# A nanobody against an HTH domain-containing protein

The target was an HTH domain-containing protein from Halococcus thailandensis.

Target sequence: MIPVTEERDDEGQYSSSWSEADFLEALREFDGVAGTRDVAERVGCSRKTAYRWLTDLAEKNEIDQRTAGRELIWLLAEDG

Starting nanobody, numbered sequentially along the chain: QVQLQESGGGLVQAGGSLRLSCAGSGRTSDIQINAWFRQAPGKEREFVSSIFPSDGSTVYRDSVKGRFTIARDNAANAVYLQMNSLKPEDTAVYYCAAYLSGRTGLYWGQGTQVTVSS

This is the structural model for those sequences.
Amino acid sequence: MIPVTEERDDEGQYSSSWSEADFLEALREFDGVAGTRDVAERVGCSRKTAYRWLTDLAEKNEIDQRTAGRELIWLLAEDG
Amino acid sequence: QVQLQESGGGLVQAGGSLRLSCAGSGRTSDIQINAWFRQAPGKEREFVSSIFPSDGSTVYRDSVKGRFTIARDNAANAVYLQMNSLKPEDTAVYYCAAYLSGRTGLYWGQGTQVTVSS
Repeated sequence: MIPVTEERDDEGQYSSSWSEADFLEALREFDGVAGTRDVAERVGCSRKTAYRWLTDLAEKNEIDQRTAGRELIWLLAEDG
Repeated sequence: QVQLQESGGGLVQAGGSLRLSCAGSGRTSDIQINAWFRQAPGKEREFVSSIFPSDGSTVYRDSVKGRFTIARDNAANAVYLQMNSLKPEDTAVYYCAAYLSGRTGLYWGQGTQVTVSS
């Protein structure tokens, strides 16, 4: 079972090197609009890890989460 | 494949209004988000507003809340940005954009110039 606060990366290793800044930067590279898969691929983490980080950012009101059909879409409306 | 074409830009004095339009064609049924961005000279392109066709919900950049209104006409496959109480800081090229399901990145129009004189 992967610990709640960390998840194995694609190489099967736990990592604490990712930060909120990594996920915000990935979103900015997609002009502030992206699905979870695209963010995960850009950061180099699993979709589960990206989902956890993006959900935390949305709970802090730093980004928006929207459901469109069966896809979760993340939206960054402000730079800061 | 979606094609987007903006119109309605122009020169207006501070305090005035403009209405931008964005006509969409192609595979528009796949659009999950319609959005407006803008880019002022020497600045990075920035988000202005979005609308979600599925439920009509909207998001606005804080600096335009209460002044700008995004709307979508589903039958015409058109998106509008009503811009009121314009300020010189709103001067920019405005871009219509669309996010399509199953695609990476945004589809972009060519832009329309909005110039707000003091």

All structures and binding effects described here were computed, not measured.

## CDR3 and the neighbouring loops

With Thr58Ile/Leu100Asp/Ser101Gly applied, predicted binding fell sharply, and the mutant could not be placed reliably on the target. Thr58 had only grazed the target's Arg66, Ser101 had grazed its Glu71, and Leu100 had no consistent partner. Such marginal contacts did not explain the loss, so the start remained the parent sequence.

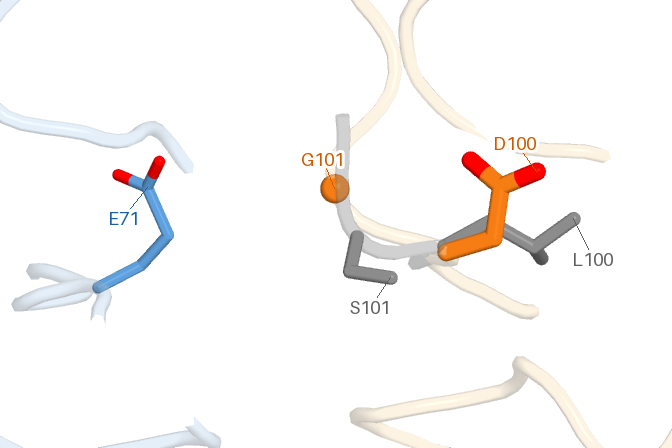
Ser101Gly and Leu100Asp near the target's Glu71, with old side chains in gray, new ones in orange and target residues in blue. These views use one predicted model apiece and draw its polar contacts as dashes; the text follows the consensus of the predictions, so the two can differ.

There was reason to expect stronger binding from Ser101Ala/Arg103Glu, which became the parent sequence. Both CDR3 positions stayed peripheral, 101 near the target's Glu71 and 103 near its Asp38, while the binder's Val59 gained contact with target Leu75. A glutamate near an aspartate offered no obvious advantage, so any benefit may have been indirect.

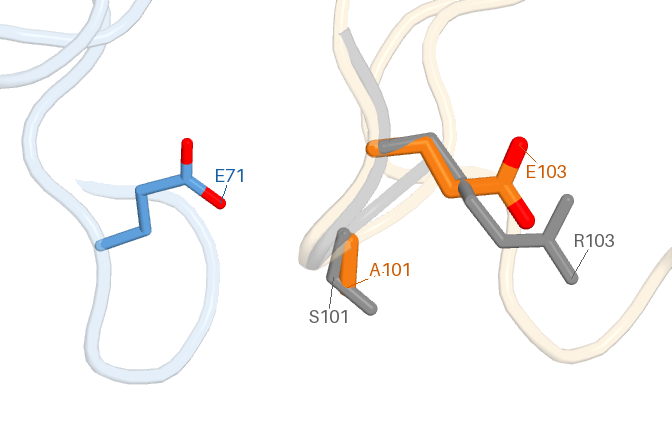
Ser101Ala and Arg103Glu, shown with the target's Glu71.

The Tyr99Asn mutant was predicted to bind far worse and was dropped. The tyrosine had rested against the target's Val33, Glu71 and Ile73 and hydrogen-bonded to Glu71. With asparagine, no convincing complex emerged, presumably because a short amide could neither cover the hydrophobic pair nor reach as far as the phenolic hydroxyl.

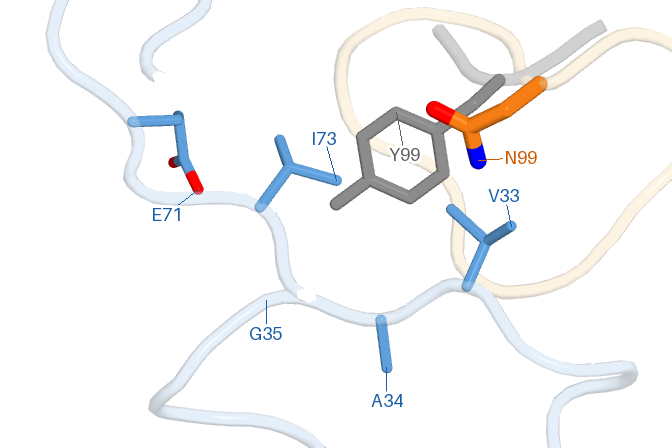
Tyr99Asn among target residues Val33, Ala34, Gly35, Glu71 and Ile73.

Predicted affinity following Gln32Pro/Ser50His/Thr104Leu turned out much lower, with no dependable binding mode. Gln32 had touched the target's Ala68 and hydrogen-bonded to its Gly69 backbone, while Ser50 had skimmed Leu75. Thr104 had lain against target Phe30 and Asp38, hydrogen-bonding to the latter. Leucine could not make that bond, though any of the three edits might have contributed.

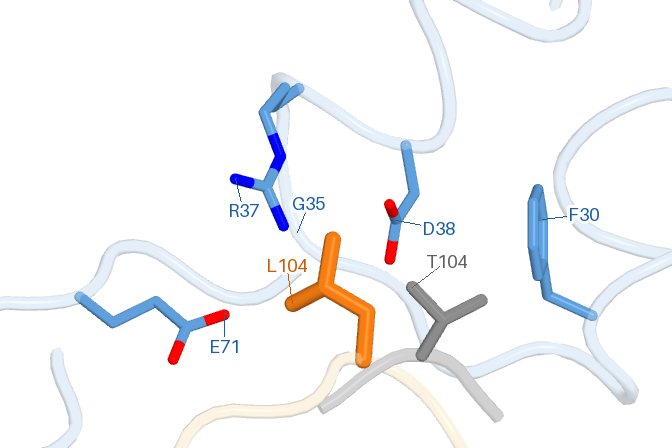
Thr104Leu laid onto the earlier pose, beside the target's Phe30, Arg37 and Asp38.

Ser57Ala/Tyr99His/Gly102Ile amounted to a severe downgrade in modelled binding, leaving the complex unresolved. Ser57 had been at the fringe of the target's Arg66, and Gly102 at the fringe of its Arg37 and Glu71. Shortening Tyr99 was again a suspect, although a branched residue in place of glycine could also have strained CDR3.

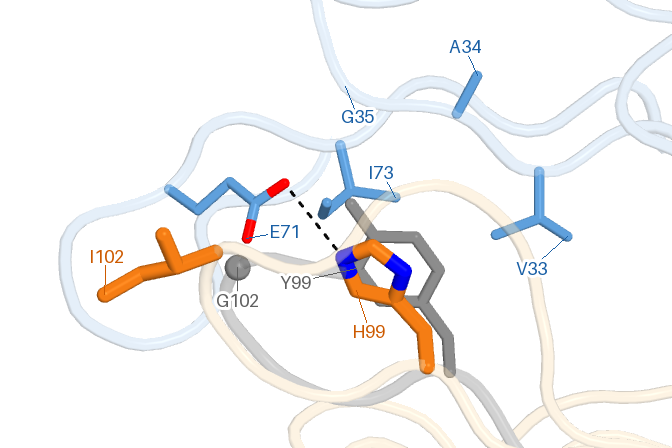
Tyr99His and Gly102Ile near the target's Val33, Glu71 and Ile73.

With Phe52Leu/Tyr99Phe applied, binding was predicted to be greatly reduced, and the docking became uncertain. Phe52 had leaned against the target's Arg66. Phenylalanine at 99 kept the ring but lacked the hydroxyl for bonding to target Glu71, suggesting that aromatic bulk alone was insufficient, although this pair did not isolate the effect.

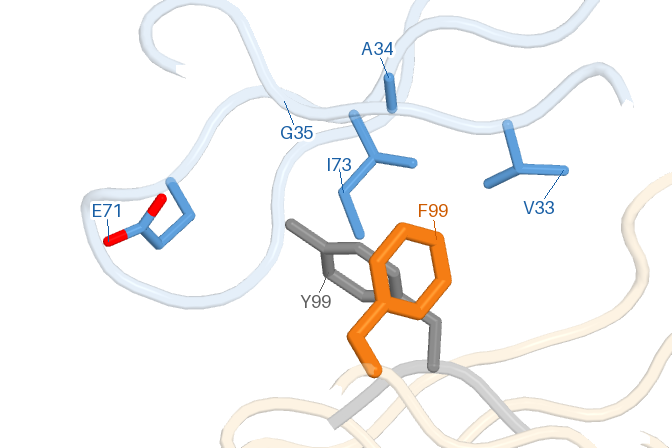
Tyr99Phe beside the target's Val33, Gly35, Glu71 and Ile73.

There was reason to expect weaker binding from Ile33Val/Ser54Lys/Thr104Asn. The binder's shorter Val33 loosened its hold on target Ile73. Asn104 lost the hydrogen bond to Asp38, only brushing the target's Phe30 and Arg42, and Tyr99 let go of Glu71. Lys54 reached target Gly69, and the binder's Phe52 and Arg61 added contacts to Ile73 and the Ala77 backbone respectively, but these apparently did not compensate.

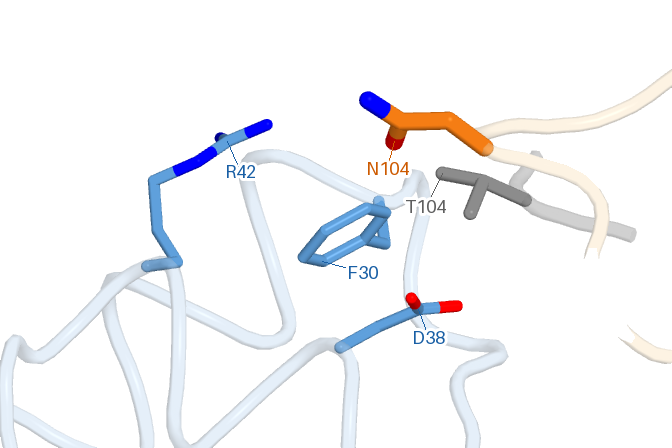
Thr104Asn with the target's Phe30, Asp38 and Arg42.

## CDR2 and the target's strands

The Ser50His/Ala101Gly mutant was predicted to bind much more poorly and found no well-defined orientation. The original residues had made only glancing contact, with target Leu75 and Glu71 respectively. Histidine may have crowded the interface, or glycine loosened CDR3. Each had appeared in an earlier unfavourable mutant, but neither was tested alone.

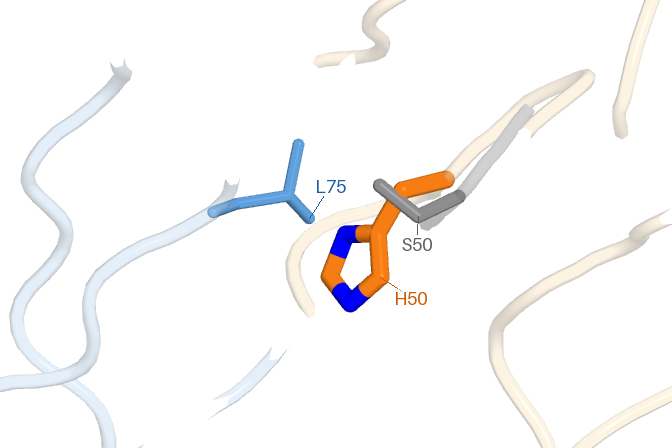
Ser50His laid onto the earlier pose, next to the target's Leu75.

Computed affinity following Phe52Trp/Thr58Ser/Val59Pro turned out far lower, and no arrangement of the chains was trustworthy. Phe52 and, faintly, Thr58 had touched the target's Arg66, while Val59 had met Leu75. Proline removes a backbone NH and might have distorted this stretch of CDR2, though the bulkier tryptophan was also a candidate.

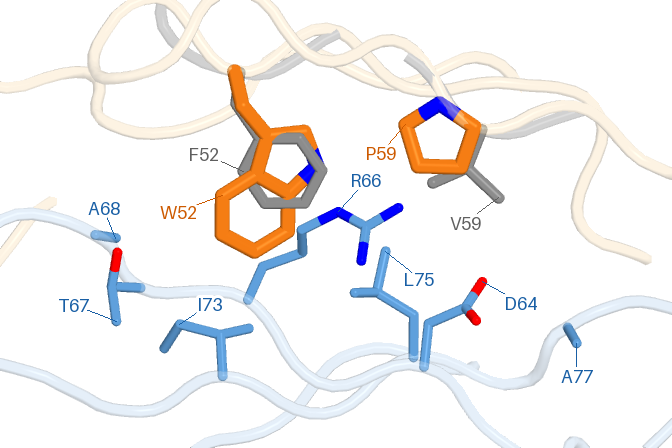
Phe52Trp and Val59Pro facing target residues including Arg66, Ile73 and Leu75.

Ser54Ala/Tyr99Thr/Ala101Arg represented a major downgrade in predicted binding, again without a credible complex. Ser54 and Ala101 had scarcely reached the target's Thr67 and Glu71. The likeliest cause was the missing Tyr99 ring over target Val33 and Ile73, for which an arginine near Glu71 offered no rescue.

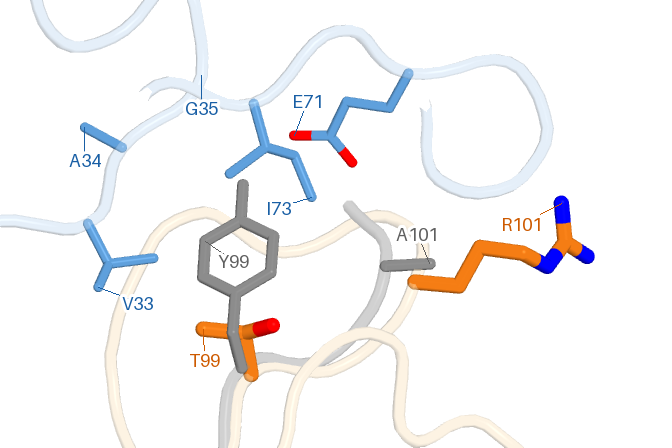
Tyr99Thr and Ala101Arg laid onto the earlier pose, with the target's Val33, Glu71 and Ile73.

With Val59Ile applied, predicted binding was enhanced, and this mutant became the parent sequence. Valine had contacted only the target's Leu75, whereas isoleucine also reached Asp64 and Arg66. The extra carbon presumably filled space between these strand residues, outweighing a lost contact between framework Phe37 and target Asp31.

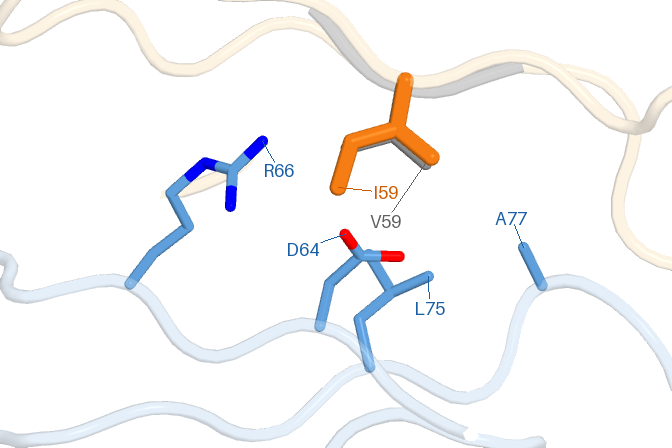
Val59Ile against the target's Asp64, Arg66, Leu75 and Ala77.

## Position 104 and the target's helix

There was reason to expect far weaker binding from Thr104Asp. Threonine's hydrogen bond to the target's Asp38 disappeared, along with its packing against Phe30 and Asp38. In their place, two carboxylates sat close together and probably repelled each other.

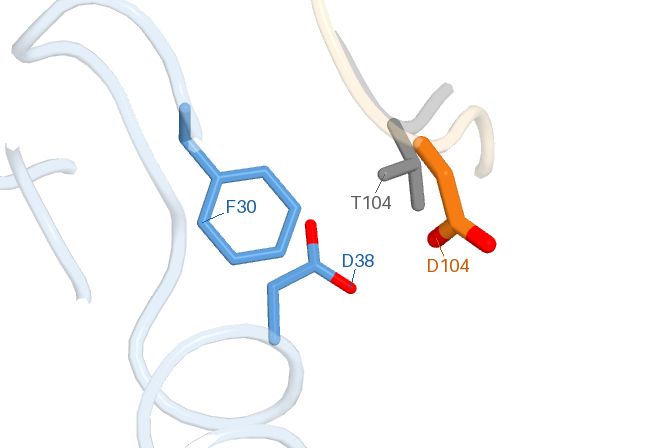
Thr104Asp beside the target's Phe30 and Asp38.

The Thr104Tyr mutant was also predicted to bind far worse. The ring still lay against the target's Phe30 and Asp38, and framework Phe37 regained target Asp31, but the hydrogen bond to Asp38 was gone. Packing alone seemed inadequate: the hydroxyl apparently had to sit close to the binder's backbone.

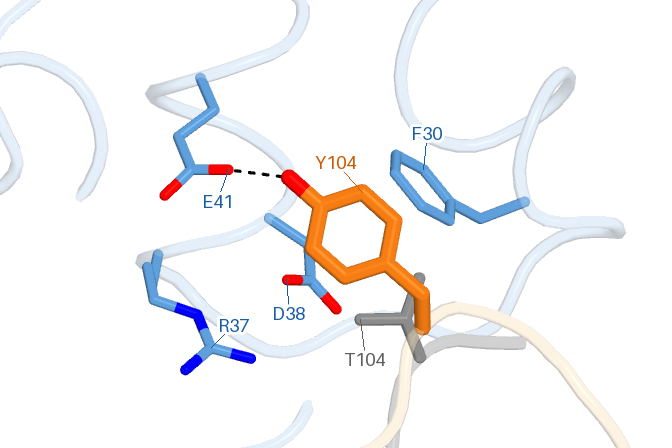
Thr104Tyr with the target's Phe30, Arg37, Asp38 and Glu41.

## The surface around Arg66

Predicted affinity following Gln32Leu/Phe52Gln/Thr104Ser turned out higher, and all three edits entered the parent sequence. Leu32 extended its position's reach from target Ala68 to Glu71 and Ile73. Gln52 traded packing against Arg66 for a hydrogen bond to the target's Thr67 backbone, and Ser104 kept the Asp38 bond with less packing. The binder's Thr58 gained a backbone hydrogen bond with Arg66, and Tyr99 bonded to the target's Gly35 backbone, while the Phe47–Leu75 and Tyr99–Glu71 packing lapsed. No single edit could be credited.

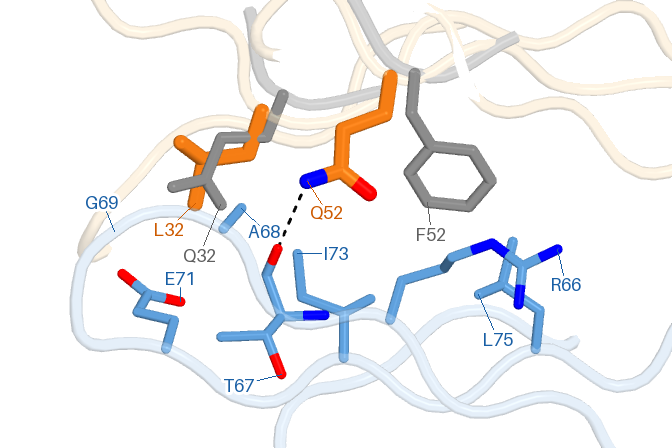
Gln32Leu and Phe52Gln beside the target's Arg66, Thr67, Ala68, Glu71 and Ile73.

Ile59Leu was a roughly neutral edit for modelled binding and was not retained. Leucine kept the target's Asp64 and Leu75 but exchanged Arg66 for Ala77. Meanwhile, the binder's Ile33 picked up Arg66, and Tyr99 touched target Ala34. Either isomer seemed able to fill the space.

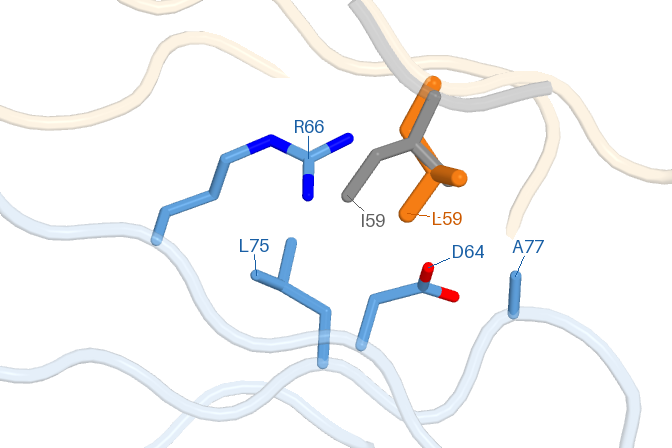
Ile59Leu among the target's Asp64, Arg66, Leu75 and Ala77.

With Gln52Phe applied, predicted binding was essentially maintained, so the parent sequence kept glutamine. Contact with the target's Arg66 replaced the Thr67 hydrogen bond, and framework Phe47 returned to Leu75, while the Thr58–Arg66 and Tyr99–Gly35 bonds disappeared. This reversion suggested that the earlier gain owed more to Leu32, Ser104 or both.

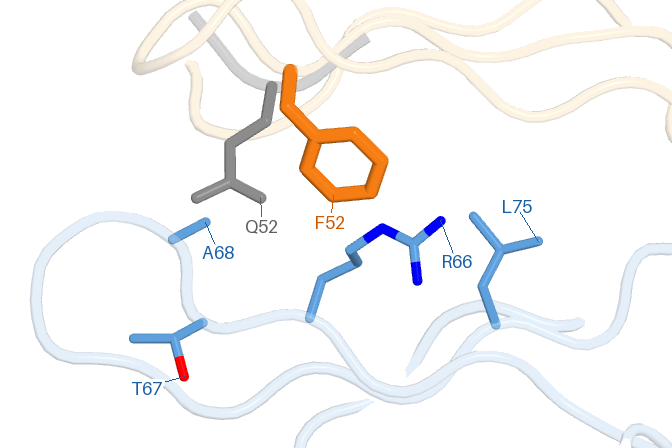
Gln52Phe with the target's Arg66, Thr67, Ala68 and Leu75.

There was reason to expect much weaker binding from Gln52Val/Ser104His/Leu106Tyr, which yielded no reliable complex. The edits removed the side chains that had hydrogen-bonded to the target's Thr67 and Asp38, and enlarged the one resting against its Val33. Losing the small hydroxyl at 104 fitted the earlier pattern, but the blame could not be apportioned.

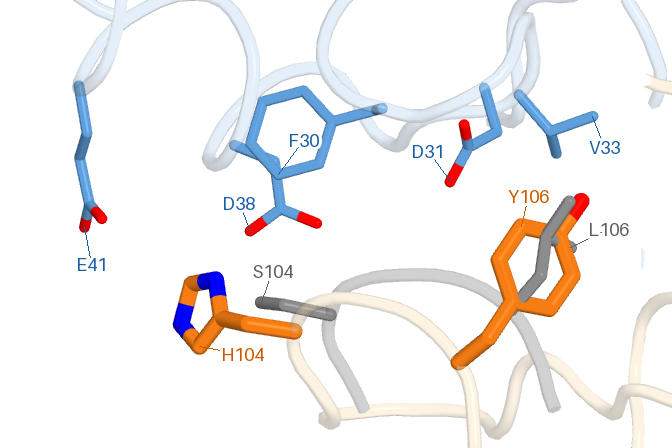
Ser104His and Leu106Tyr near the target's Phe30, Val33 and Asp38.

The Gln52Leu/Gly105Phe mutant was predicted to bind about as well as the parent sequence and was not carried forward. Leu52 lay against the target's Arg66 instead of bonding to Thr67, and the binder's Ile33 gained target Leu75. Gly105 had skirted target Phe30 and Asp38, but phenylalanine found no lasting partner. Tolerance of Leu52 here pointed to Tyr99Phe as the likelier problem in the earlier Phe52Leu pair.

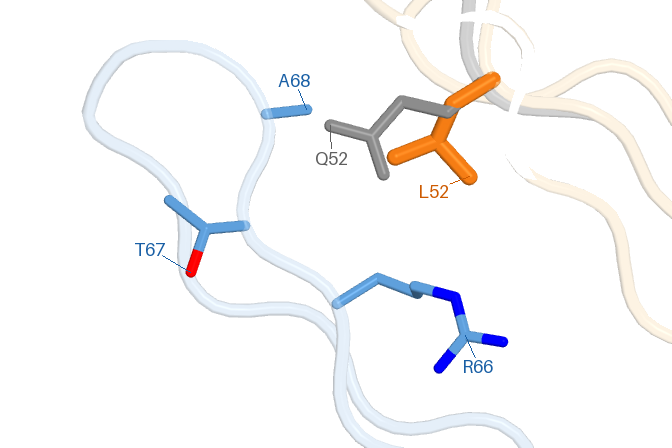
Gln52Leu next to the target's Arg66, Thr67 and Ala68.

## The interface as a whole

The best design carried Gln32Leu/Phe52Gln/Val59Ile/Ser101Ala/Arg103Glu/Thr104Ser. It was predicted to bind far better than the start, through a confidently modelled interface.

Final sequence: QVQLQESGGGLVQAGGSLRLSCAGSGRTSDILINAWFRQAPGKEREFVSSIQPSDGSTIYRDSVKGRFTIARDNAANAVYLQMNSLKPEDTAVYYCAAYLAGESGLYWGQGTQVTVSS

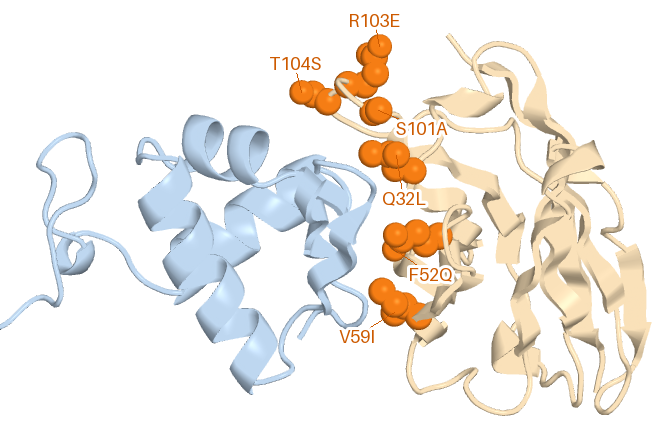
The final complex, with the target in pale blue, the binder in pale orange and side chains that differ from the start as orange spheres.

The predictions favoured two CDR3 anchors: Tyr99, covering the target's Val33 and Ile73 and bonding to its Gly35 backbone, and a serine or threonine at 104, bonding to Asp38. Around them, they favoured aliphatic side chains on the target's strands, with Leu32 and Ile33 against Ile73, isoleucine or leucine at 59 against Leu75, and Leu106 against Val33. Position 52 accepted glutamine, phenylalanine or leucine. In the unedited framework, Arg45 and Arg61 formed salt bridges with target Asp31 and Glu78, while Phe47 met Ala77, Asp62 met Glu78 and Trp108 met Asp31.

The predictions argued most clearly against replacing Tyr99 and against an acidic or bulky residue at 104. Histidine at 50, glycine at 101 and proline at 32 or 59 also warranted caution, although each was seen only alongside other edits.